Client: The target is an antitoxin from Actinomycetes.

Target sequence: MTDGPSEEPRFSPRPRRTAPEAGRRDTENALTELRAIVRRTEIVRDAGRDHFADGHPAYDVASMVILRLASLLERPELNMAHGPLSEDEVVAIRTTRNIAAHAGYRGMNDDLFWAAVTVRVPDIVRRLLEHLDDDLDDA

Starting binder: MTREEKEKKLIKIAKKALDEAKKSGKKNSPAMDIAVFLAYALAAMYGTEEVKKVVKEVLEFLK

Folding the sequences together gives this model.
Amino acid sequence: MTDGPSEEPRFSPRPRRTAPEAGRRDTENALTELRAIVRRTEIVRDAGRDHFADGHPAYDVASMVILRLASLLERPELNMAHGPLSEDEVVAIRTTRNIAAHAGYRGMNDDLFWAAVTVRVPDIVRRLLEHLDDDLDDA
Amino acid sequence: MTREEKEKKLIKIAKKALDEAKKSGKKNSPAMDIAVFLAYALAAMYGTEEVKKVVKEVLEFLK
């Protein structure tokens, strides 16, 4: 009858949360990751287009932007049937991730890669941030 | 889906998105996102003349 104090054997440094609290934390983590992506797009933009090519550090940062964005779109808190991104947008981002993950494709069209990372991603992330902020406020 | 079928499907989506972006006159739109991302992916995956044409059209609209 004295198995009540089982807190210590659980060995979790953080208390367990109810499902709504776990969902809020997942959303807050997604917000943090999205903001980090925006900062990385700013690093790419600030490095400038003139030297933006395979072999430049900003090129690797740009690849990471695509990979991280595509990974975030797999998360349940961002994968909504009526979210701010259309199905075709998600397909387009996922298709681009496959190229960013394979070094053999680099350099095919750096102008489009530049536009995707420095112009399109910031707008996509802004829409995702606004969507997630609205969900937190409504909760 | 074959490689050729995938190419045709992605080209169709990219062309539709570019047309929608042109009609709206807005360069900051979901249609423009689709057009840019798919044109980049198509250029990396395929070397066909149809892909090169789509890529050129997207780049021209971005100017």
């Amino acid at each position: 009858m004295t198995d009540g104090p089982s807190e210590e054997p659980r060995f979790s440094p953080r208390p367990r949360r109810t499902a709504p609290e776990a969902g809020r934390r997942d959303t807050e983590n997604a917000l943090t990751e999205l903001r980090a992506i925006v900062r990385r797009t700013e690093i790419v933009r600030d490095a400038g287009r003139d030297h933006f090519a395979d072999g430049h550090p900003a090129y690797d940062v740009a690849s990471m932007v695509i990979l991280r964005l595509a990974s975030l779109l797999e998360r349940p808190e961002l994968n909504m049937a009526h979210g701010p991104l259309s199905e075709d947008e998600v397909v387009a981002i996922r298709t681009t991730r496959n190229i960013a993950a394979h070094a053999g494709y680099r350099g095919m069209n750096d102008d489009l890669f530049w536009a995707a990372v420095t112009v399109r991603v910031p707008d996509i992330v802004r829409r995702l941030l606004e969507h997630l902020d609205d969900d937190l406020d409504d909760a | 889906m074959t490689r050729e079928e995938k190419e045709k499907k992605l080209i169709k989506i990219a062309k539709k998105a570019l047309d929608e972006a042109k009609k709206s006159g807005k360069k900051n739109s979901p249609a423009m996102d689709i057009a840019v991302f798919l044109a980049y992916a198509l250029a990396a995956m395929y070397g066909t003349e149809e892909v090169k044409k789509v890529v050129k059209e997207v780049l021209e609209f971005l100017k």

Consultant: Every structure and outcome here reflects a computed view of the interface rather than a laboratory measurement.

Client: Would N28→Y/L38→F/A39→S leave the binder holding the target any differently from the starting design?

Consultant: Yes, much more weakly, by prediction. In the binder's loop, Y28 rests on target D123 but loses the asparagine's hydrogen bonds to R120 and D123. On binder helix 2, F38 adds target V91 to its A92 contact, while S39 nearly lets go of target L112. No single change can be blamed, and the starting design stays the parent.

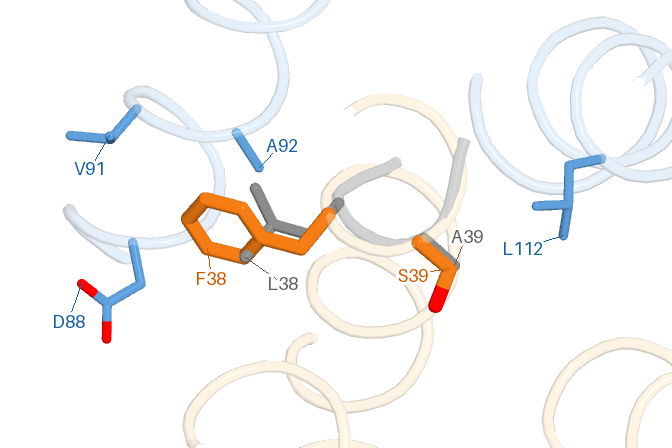
L38→F/A39→S near target V91, A92 and L112, with old side chains gray, new ones orange and target residues blue. The close-ups each come from a single predicted structure, whose polar contacts are dashed; a bond that most other predictions lack is treated as absent in the text.

Client: Does binding survive I34→M/F37→Y intact?

Consultant: No, predicted binding weakens sharply, with no reliable placement of the binder. In the parent, I34 lies against target D88 and E89, and F37 fills a pocket including target I66, I93 and I124. Burying a tyrosine hydroxyl there could be costly, though the methionine may also matter.

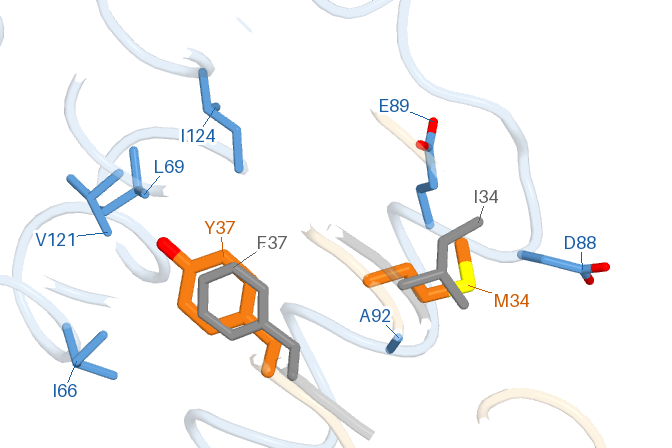
I34→M/F37→Y among target I66, D88, E89, A92 and I124.

Client: What's the binding verdict on P30→H/D33→W/A41→W?

Consultant: Unfavorable: far weaker predicted binding, and an uncertain pose. All three sit on binder helix 2. The parent's D33 forms salt bridges with target R120 and R127, and its A41 meets target T95. Tryptophan cannot keep those bridges, and two large rings may crowd the interface.

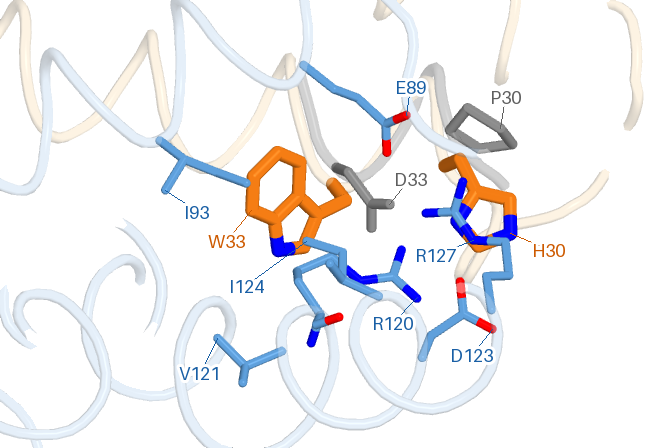
P30→H/D33→W laid onto the parent's pose, beside target E89, R120, D123 and R127.

Client: Is the A41→G/M45→I/L62→F variant predicted to bind more strongly?

Consultant: No, it is predicted to bind far more weakly. Binder I45 still meets target I99, and F62 on helix 3 settles against target A115 and V119, but G41 only grazes target T95. Glycine removes a methyl group and can loosen a helix, a plausible cause that this round doesn't isolate.

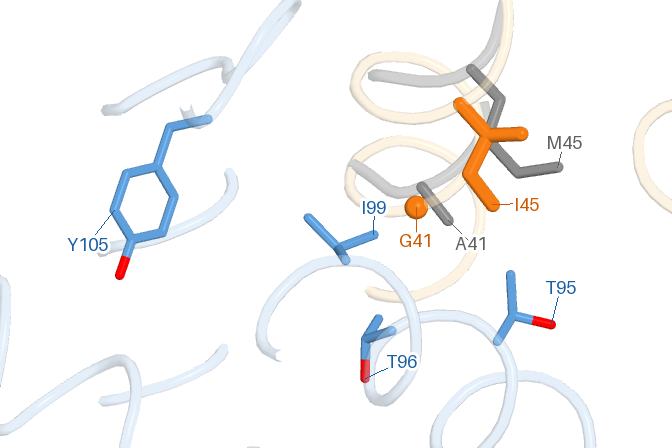
A41→G/M45→I beside target T95, T96, I99 and Y105.

Client: Say we put L38→F/V55→M/L59→P into the binder. Gain, loss, or no real change?

Consultant: A large predicted loss, without a dependable pose. The parent's L38 touches target A92, while V55 and L59 on helix 3 cover target L112. Proline lacks the backbone hydrogen a helix needs, so it may disrupt that support, although the other changes could contribute.

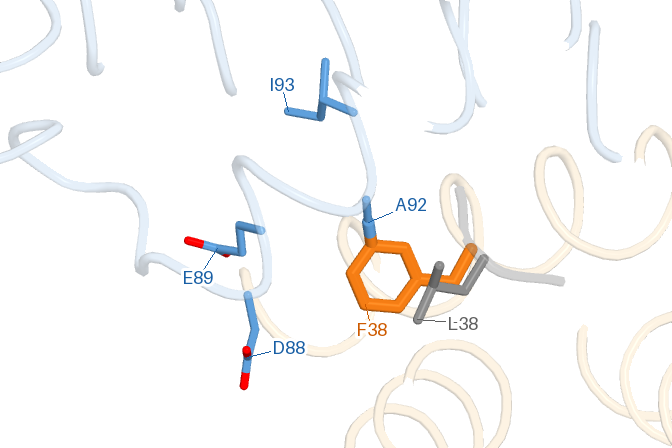
L38→F near target D88, E89, A92 and I93.

Client: Can I order N28→R/P30→L/A44→E without worrying about losing binding?

Consultant: No, binding is expected to drop steeply, and the pose is unresolved. The parent's N28 hydrogen-bonds to target R120 and D123, and its A44 nestles against target I99 and Y105. Arginine beside arginine, or glutamate against that largely nonpolar patch, could be unfavorable.

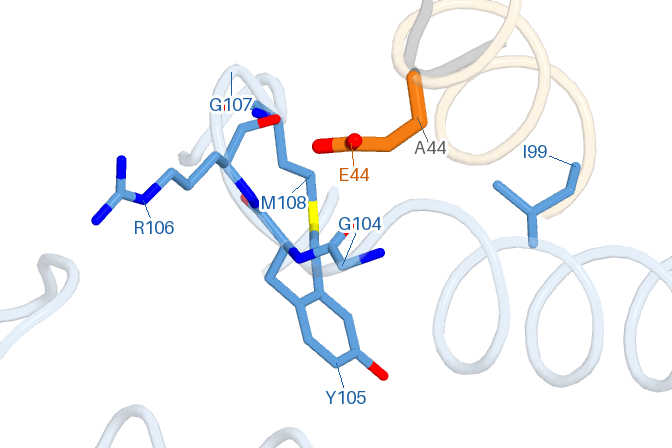
A44→E beside target I99, Y105 and M108.

Client: Would S29→P/D33→E/A41→G bind any differently from the parent?

Consultant: Yes, far more weakly in the prediction, with no trustworthy pose. Proline restricts the binder's loop near target R120, glutamate lengthens an acid already close to target E89 and D123, and glycine removes the methyl facing target T95. Any of these might be responsible.

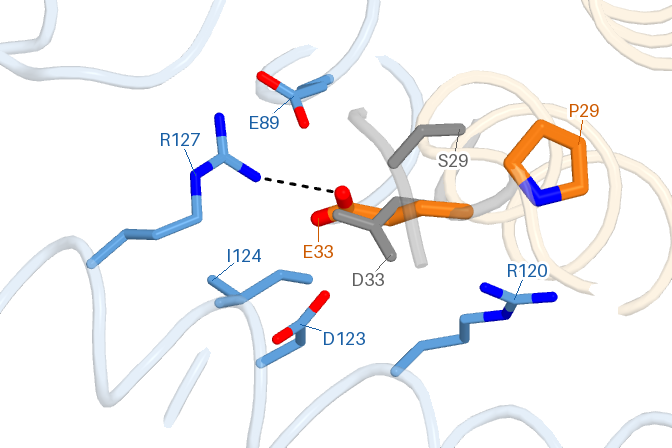
S29→P/D33→E near target E89, R120, D123 and R127.

Client: Does binding come through F37→M/Y40→R intact?

Consultant: No, modelled binding weakens greatly. Binder M37 keeps part of the pocket but loses target I66, R120 and I124. Binder R40 keeps target L112 and F113 but loses T96 and I99, and its charge may suit that greasy surface poorly. Elsewhere, binder K16 gains a salt bridge to target D88 and P30 meets target R127, without rescuing the variant.

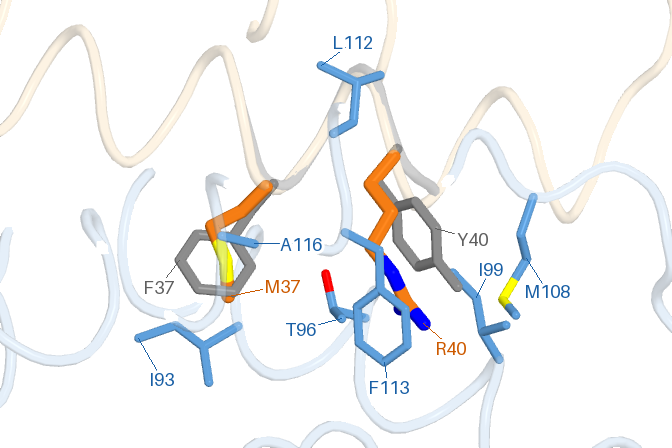
F37→M/Y40→R among target I93, T96, I99, L112 and F113.

Client: What's the verdict on K9→Y/L59→M?

Consultant: Favorable: stronger predicted binding, so this becomes the parent. On binder helix 1, Y9 brushes target V91, where lysine had no stable contact. On helix 3, M59 meets target D111 and L112 as leucine did. Binder K16 and P30 engage target D88 and R127, while N28 loses its bond to target R120. Those shifts also accompany the previous round's loss, so the contacts don't clearly explain the gain.

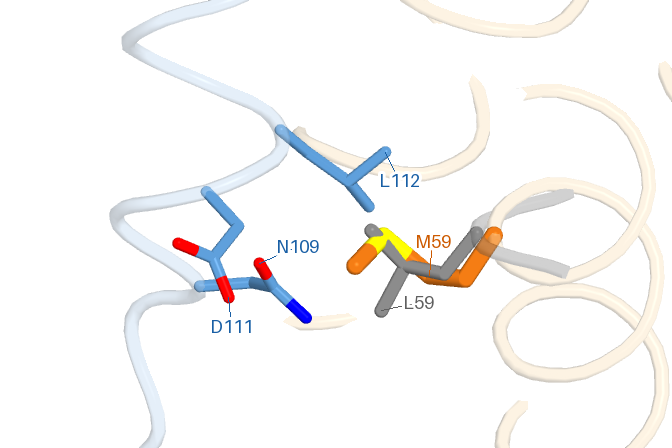
L59→M beside target N109, D111 and L112.

Client: Is M32→D predicted to strengthen binding?

Consultant: No, predicted binding is much weaker. M32 on binder helix 2 lies against target R120, which aspartate scarcely reaches. Binder K27 also loses its backbone hydrogen bond to that arginine, and binder P30 and Y40 slip off target R127 and I99, respectively. Methionine's long nonpolar surface seems more useful here than an opposite charge.

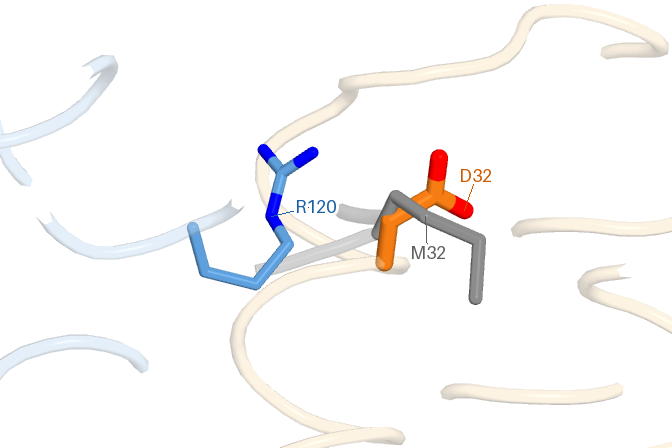
M32→D beside target R120.

Client: Say we make D33→N. Gain, loss, or no real change?

Consultant: A predicted gain, and it is carried forward. Binder D33 bridges to target R120 and R127 but sits close to the acidic E89 and D123. Asparagine gives up the bridges, hydrogen-bonds to both acids, and stays against target R120 and I124. Replacing repulsion with hydrogen bonds probably outweighs the lost ion pairs.

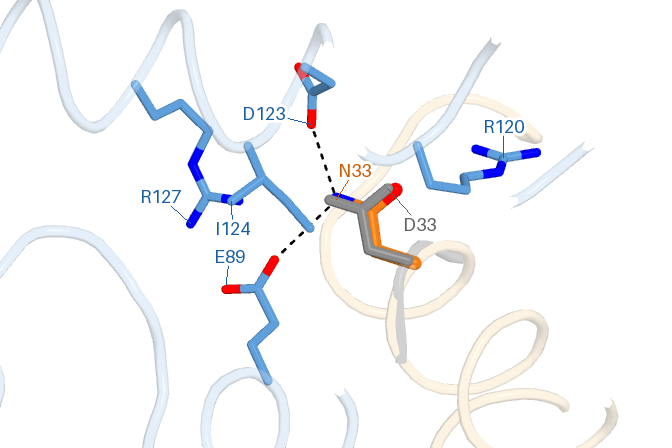
D33→N among target E89, R120, D123, I124 and R127.

Client: Can I use K27→H/I34→R/A43→L without losing binding?

Consultant: No, expect a large drop, with no reliable pose. The parent's K27 bonds to target R120 through backbone, and its A43 skims the target loop around G107, where leucine may be too bulky. Binder R34 might look suited to target D88 and E89, but that charge match doesn't carry this combination.

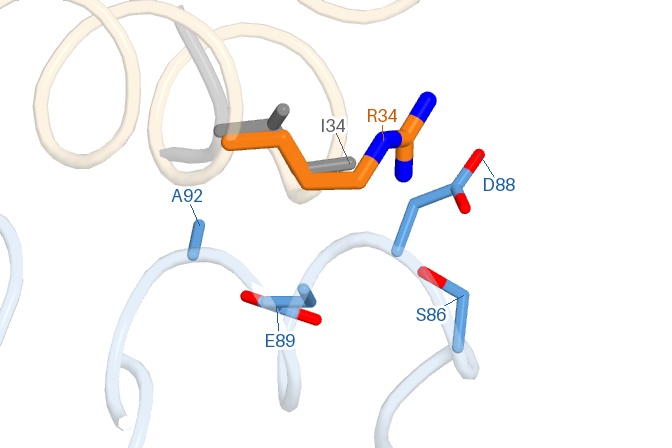
I34→R near target S86, D88, E89 and A92.

Client: Would K6→L make any difference to binding?

Consultant: No, essentially none is predicted. Neither side chain at this position on binder helix 1 keeps in contact with the target. Binder N33 picks up a hydrogen bond to target R120 without evident benefit, and the change is not kept.

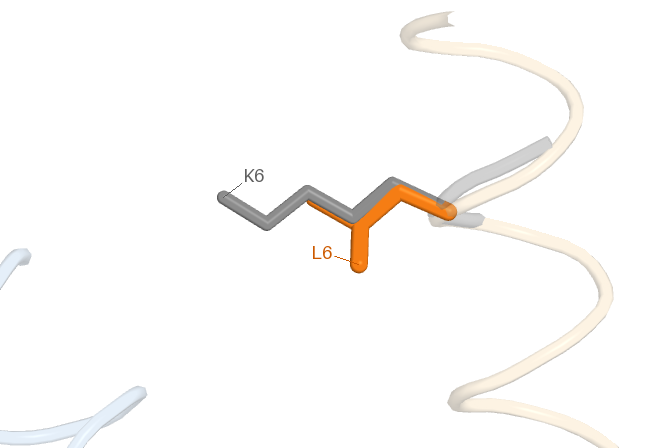
K6→L, with no target residue close enough to be drawn.

Client: Does binding survive P30→L/M32→Q/I34→R intact?

Consultant: No, computed binding falls sharply, and the binder has no settled placement. These changes replace side chains resting on target R127, R120, and the D88 and E89 pair, respectively. Binder L30 and R34 each appear in an earlier loss too, but neither is tested alone.

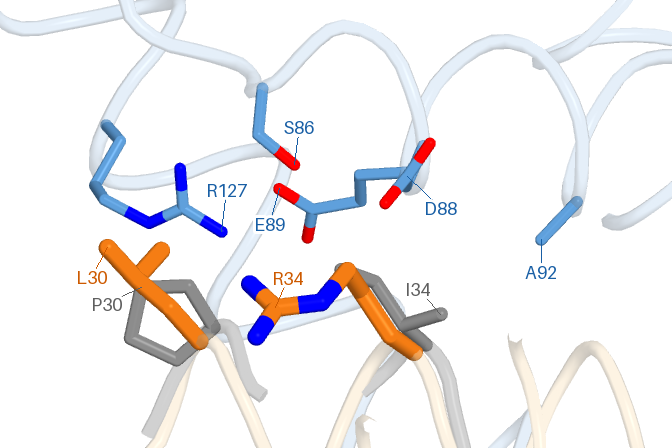
P30→L/I34→R near target D88, E89 and R127.

Client: What's the binding verdict on K12→E/A41→S?

Consultant: Indifferent: no real predicted change, so the parent stands. Position 12 on binder helix 1 makes no lasting target contact either way. Where binder A41 touches target T95, serine hydrogen-bonds to target T96, including its backbone. Those bonds may only repay the cost of taking a hydroxyl out of water.

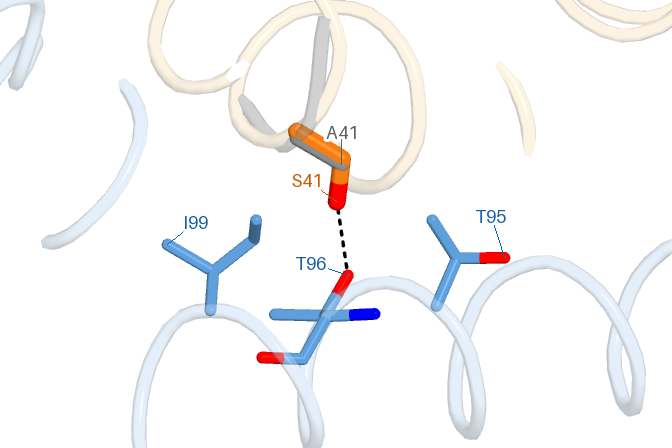
A41→S beside target T95, T96 and I99.

Client: Is the N33→D/I34→T/A39→G variant predicted to bind more strongly?

Consultant: No, the prediction is comparable, and the parent stays. Binder D33 regains its salt bridges along with its acidic neighbors. Binder T34 keeps target D88 and hydrogen-bonds to the backbone of E89, while G39 mostly withdraws from target L112. Binder N28 also bonds to target R120 again. The new bonds may offset the return to aspartate.

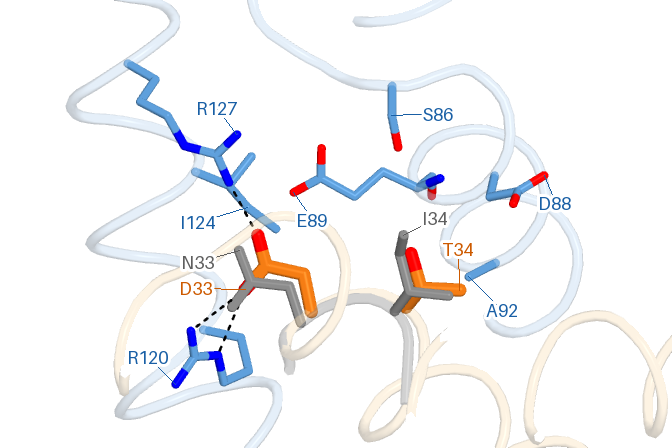
N33→D/I34→T among target D88, E89, R120 and R127.

Client: Say we introduce F37→L/A41→S/A43→S. Gain, loss, or no real change?

Consultant: A predicted gain, giving a new parent. Binder L37 keeps target A92 and T96 but gives up the rest of the pocket. Binder S41 touches target T95 and hydrogen-bonds to T96, S43 only brushes target N109, and L38 now reaches target T95. Since S41 brought no gain alongside E12, the other changes or the combination probably matter. A smaller residue at 37 may let the helix seat better.

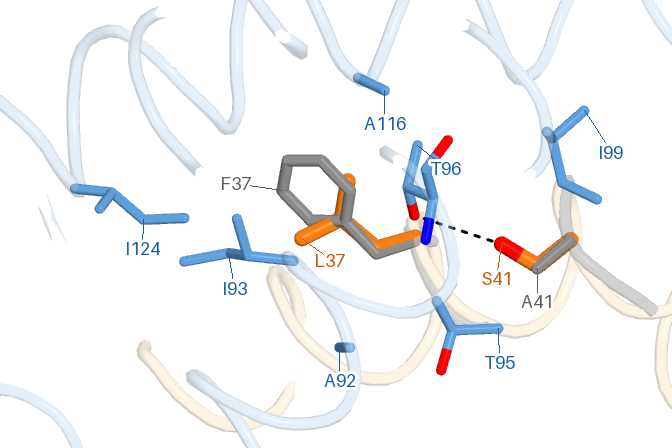
F37→L/A41→S near target A92, I93, T95 and T96.

Client: Can I order I34→F and count on keeping binding?

Consultant: No, predicted binding drops a long way. Binder F34 keeps target D88 but trades E89 for A92. Despite some new contacts elsewhere, binder I13 and K16 lose target D88, and P30 loses target R127. The ring seems too bulky to preserve the surrounding fit.

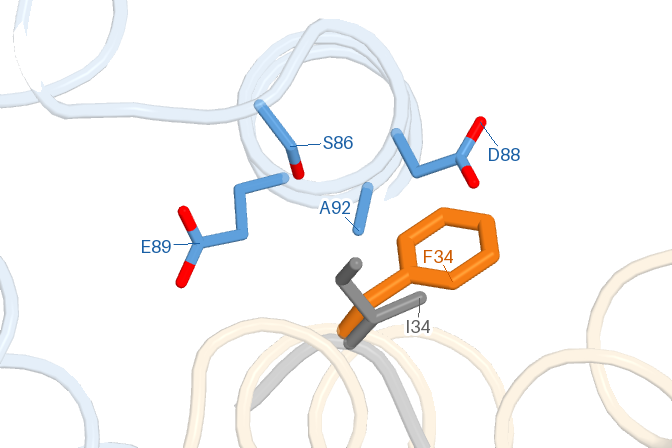
I34→F beside target S86, D88, E89 and A92.

Client: Which design comes out best overall?

Consultant: The one carrying K9→Y/D33→N/F37→L/A41→S/A43→S/L59→M. It is predicted to bind far better than the start, with a confidently modelled interface.

Its sequence: MTREEKEKYLIKIAKKALDEAKKSGKKNSPAMNIAVLLAYSLSAMYGTEEVKKVVKEVMEFLK

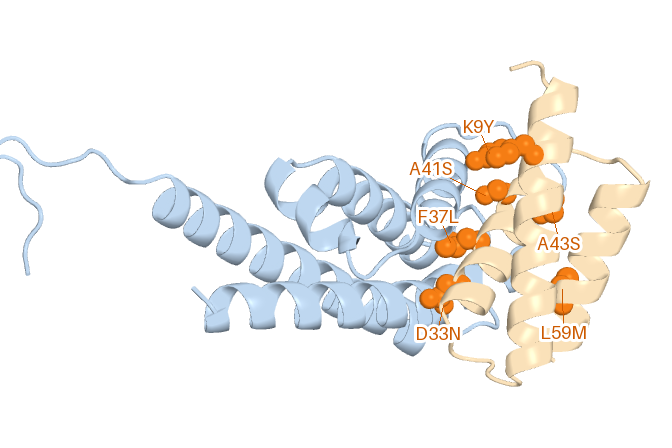
The final complex, with the target pale blue, the binder pale orange and side chains that differ from the start as orange spheres.

Client: What does this target want from a binder?

Consultant: The predictions favor an interface carried by binder helix 2. At one end, they favor a long nonpolar M32 against target R120, a neutral hydrogen-bonding N33 between target E89 and D123, and a moderately sized I34 against target D88 and E89. Single changes support those three choices, and threonine at 34 is tolerated in combination.

Further along, they favor hydrophobic L37 together with small, polar S41 and S43, the first two facing target T96. Binder V36, L38, Y40, A44 and M45 supply nonpolar and aromatic packing across target A92, I99, L112, F113 and A116. On the flanks, binder I13 and K16 hold target D88, and M59 covers target L112.

The predictions most clearly disfavor aspartate at binder position 32 and phenylalanine at 34. With less certainty, because these come only in combinations, they also argue against charges at 40 and 44, arginine at 34, tyrosine at 37, glycine or tryptophan at 41, and proline within helix 3.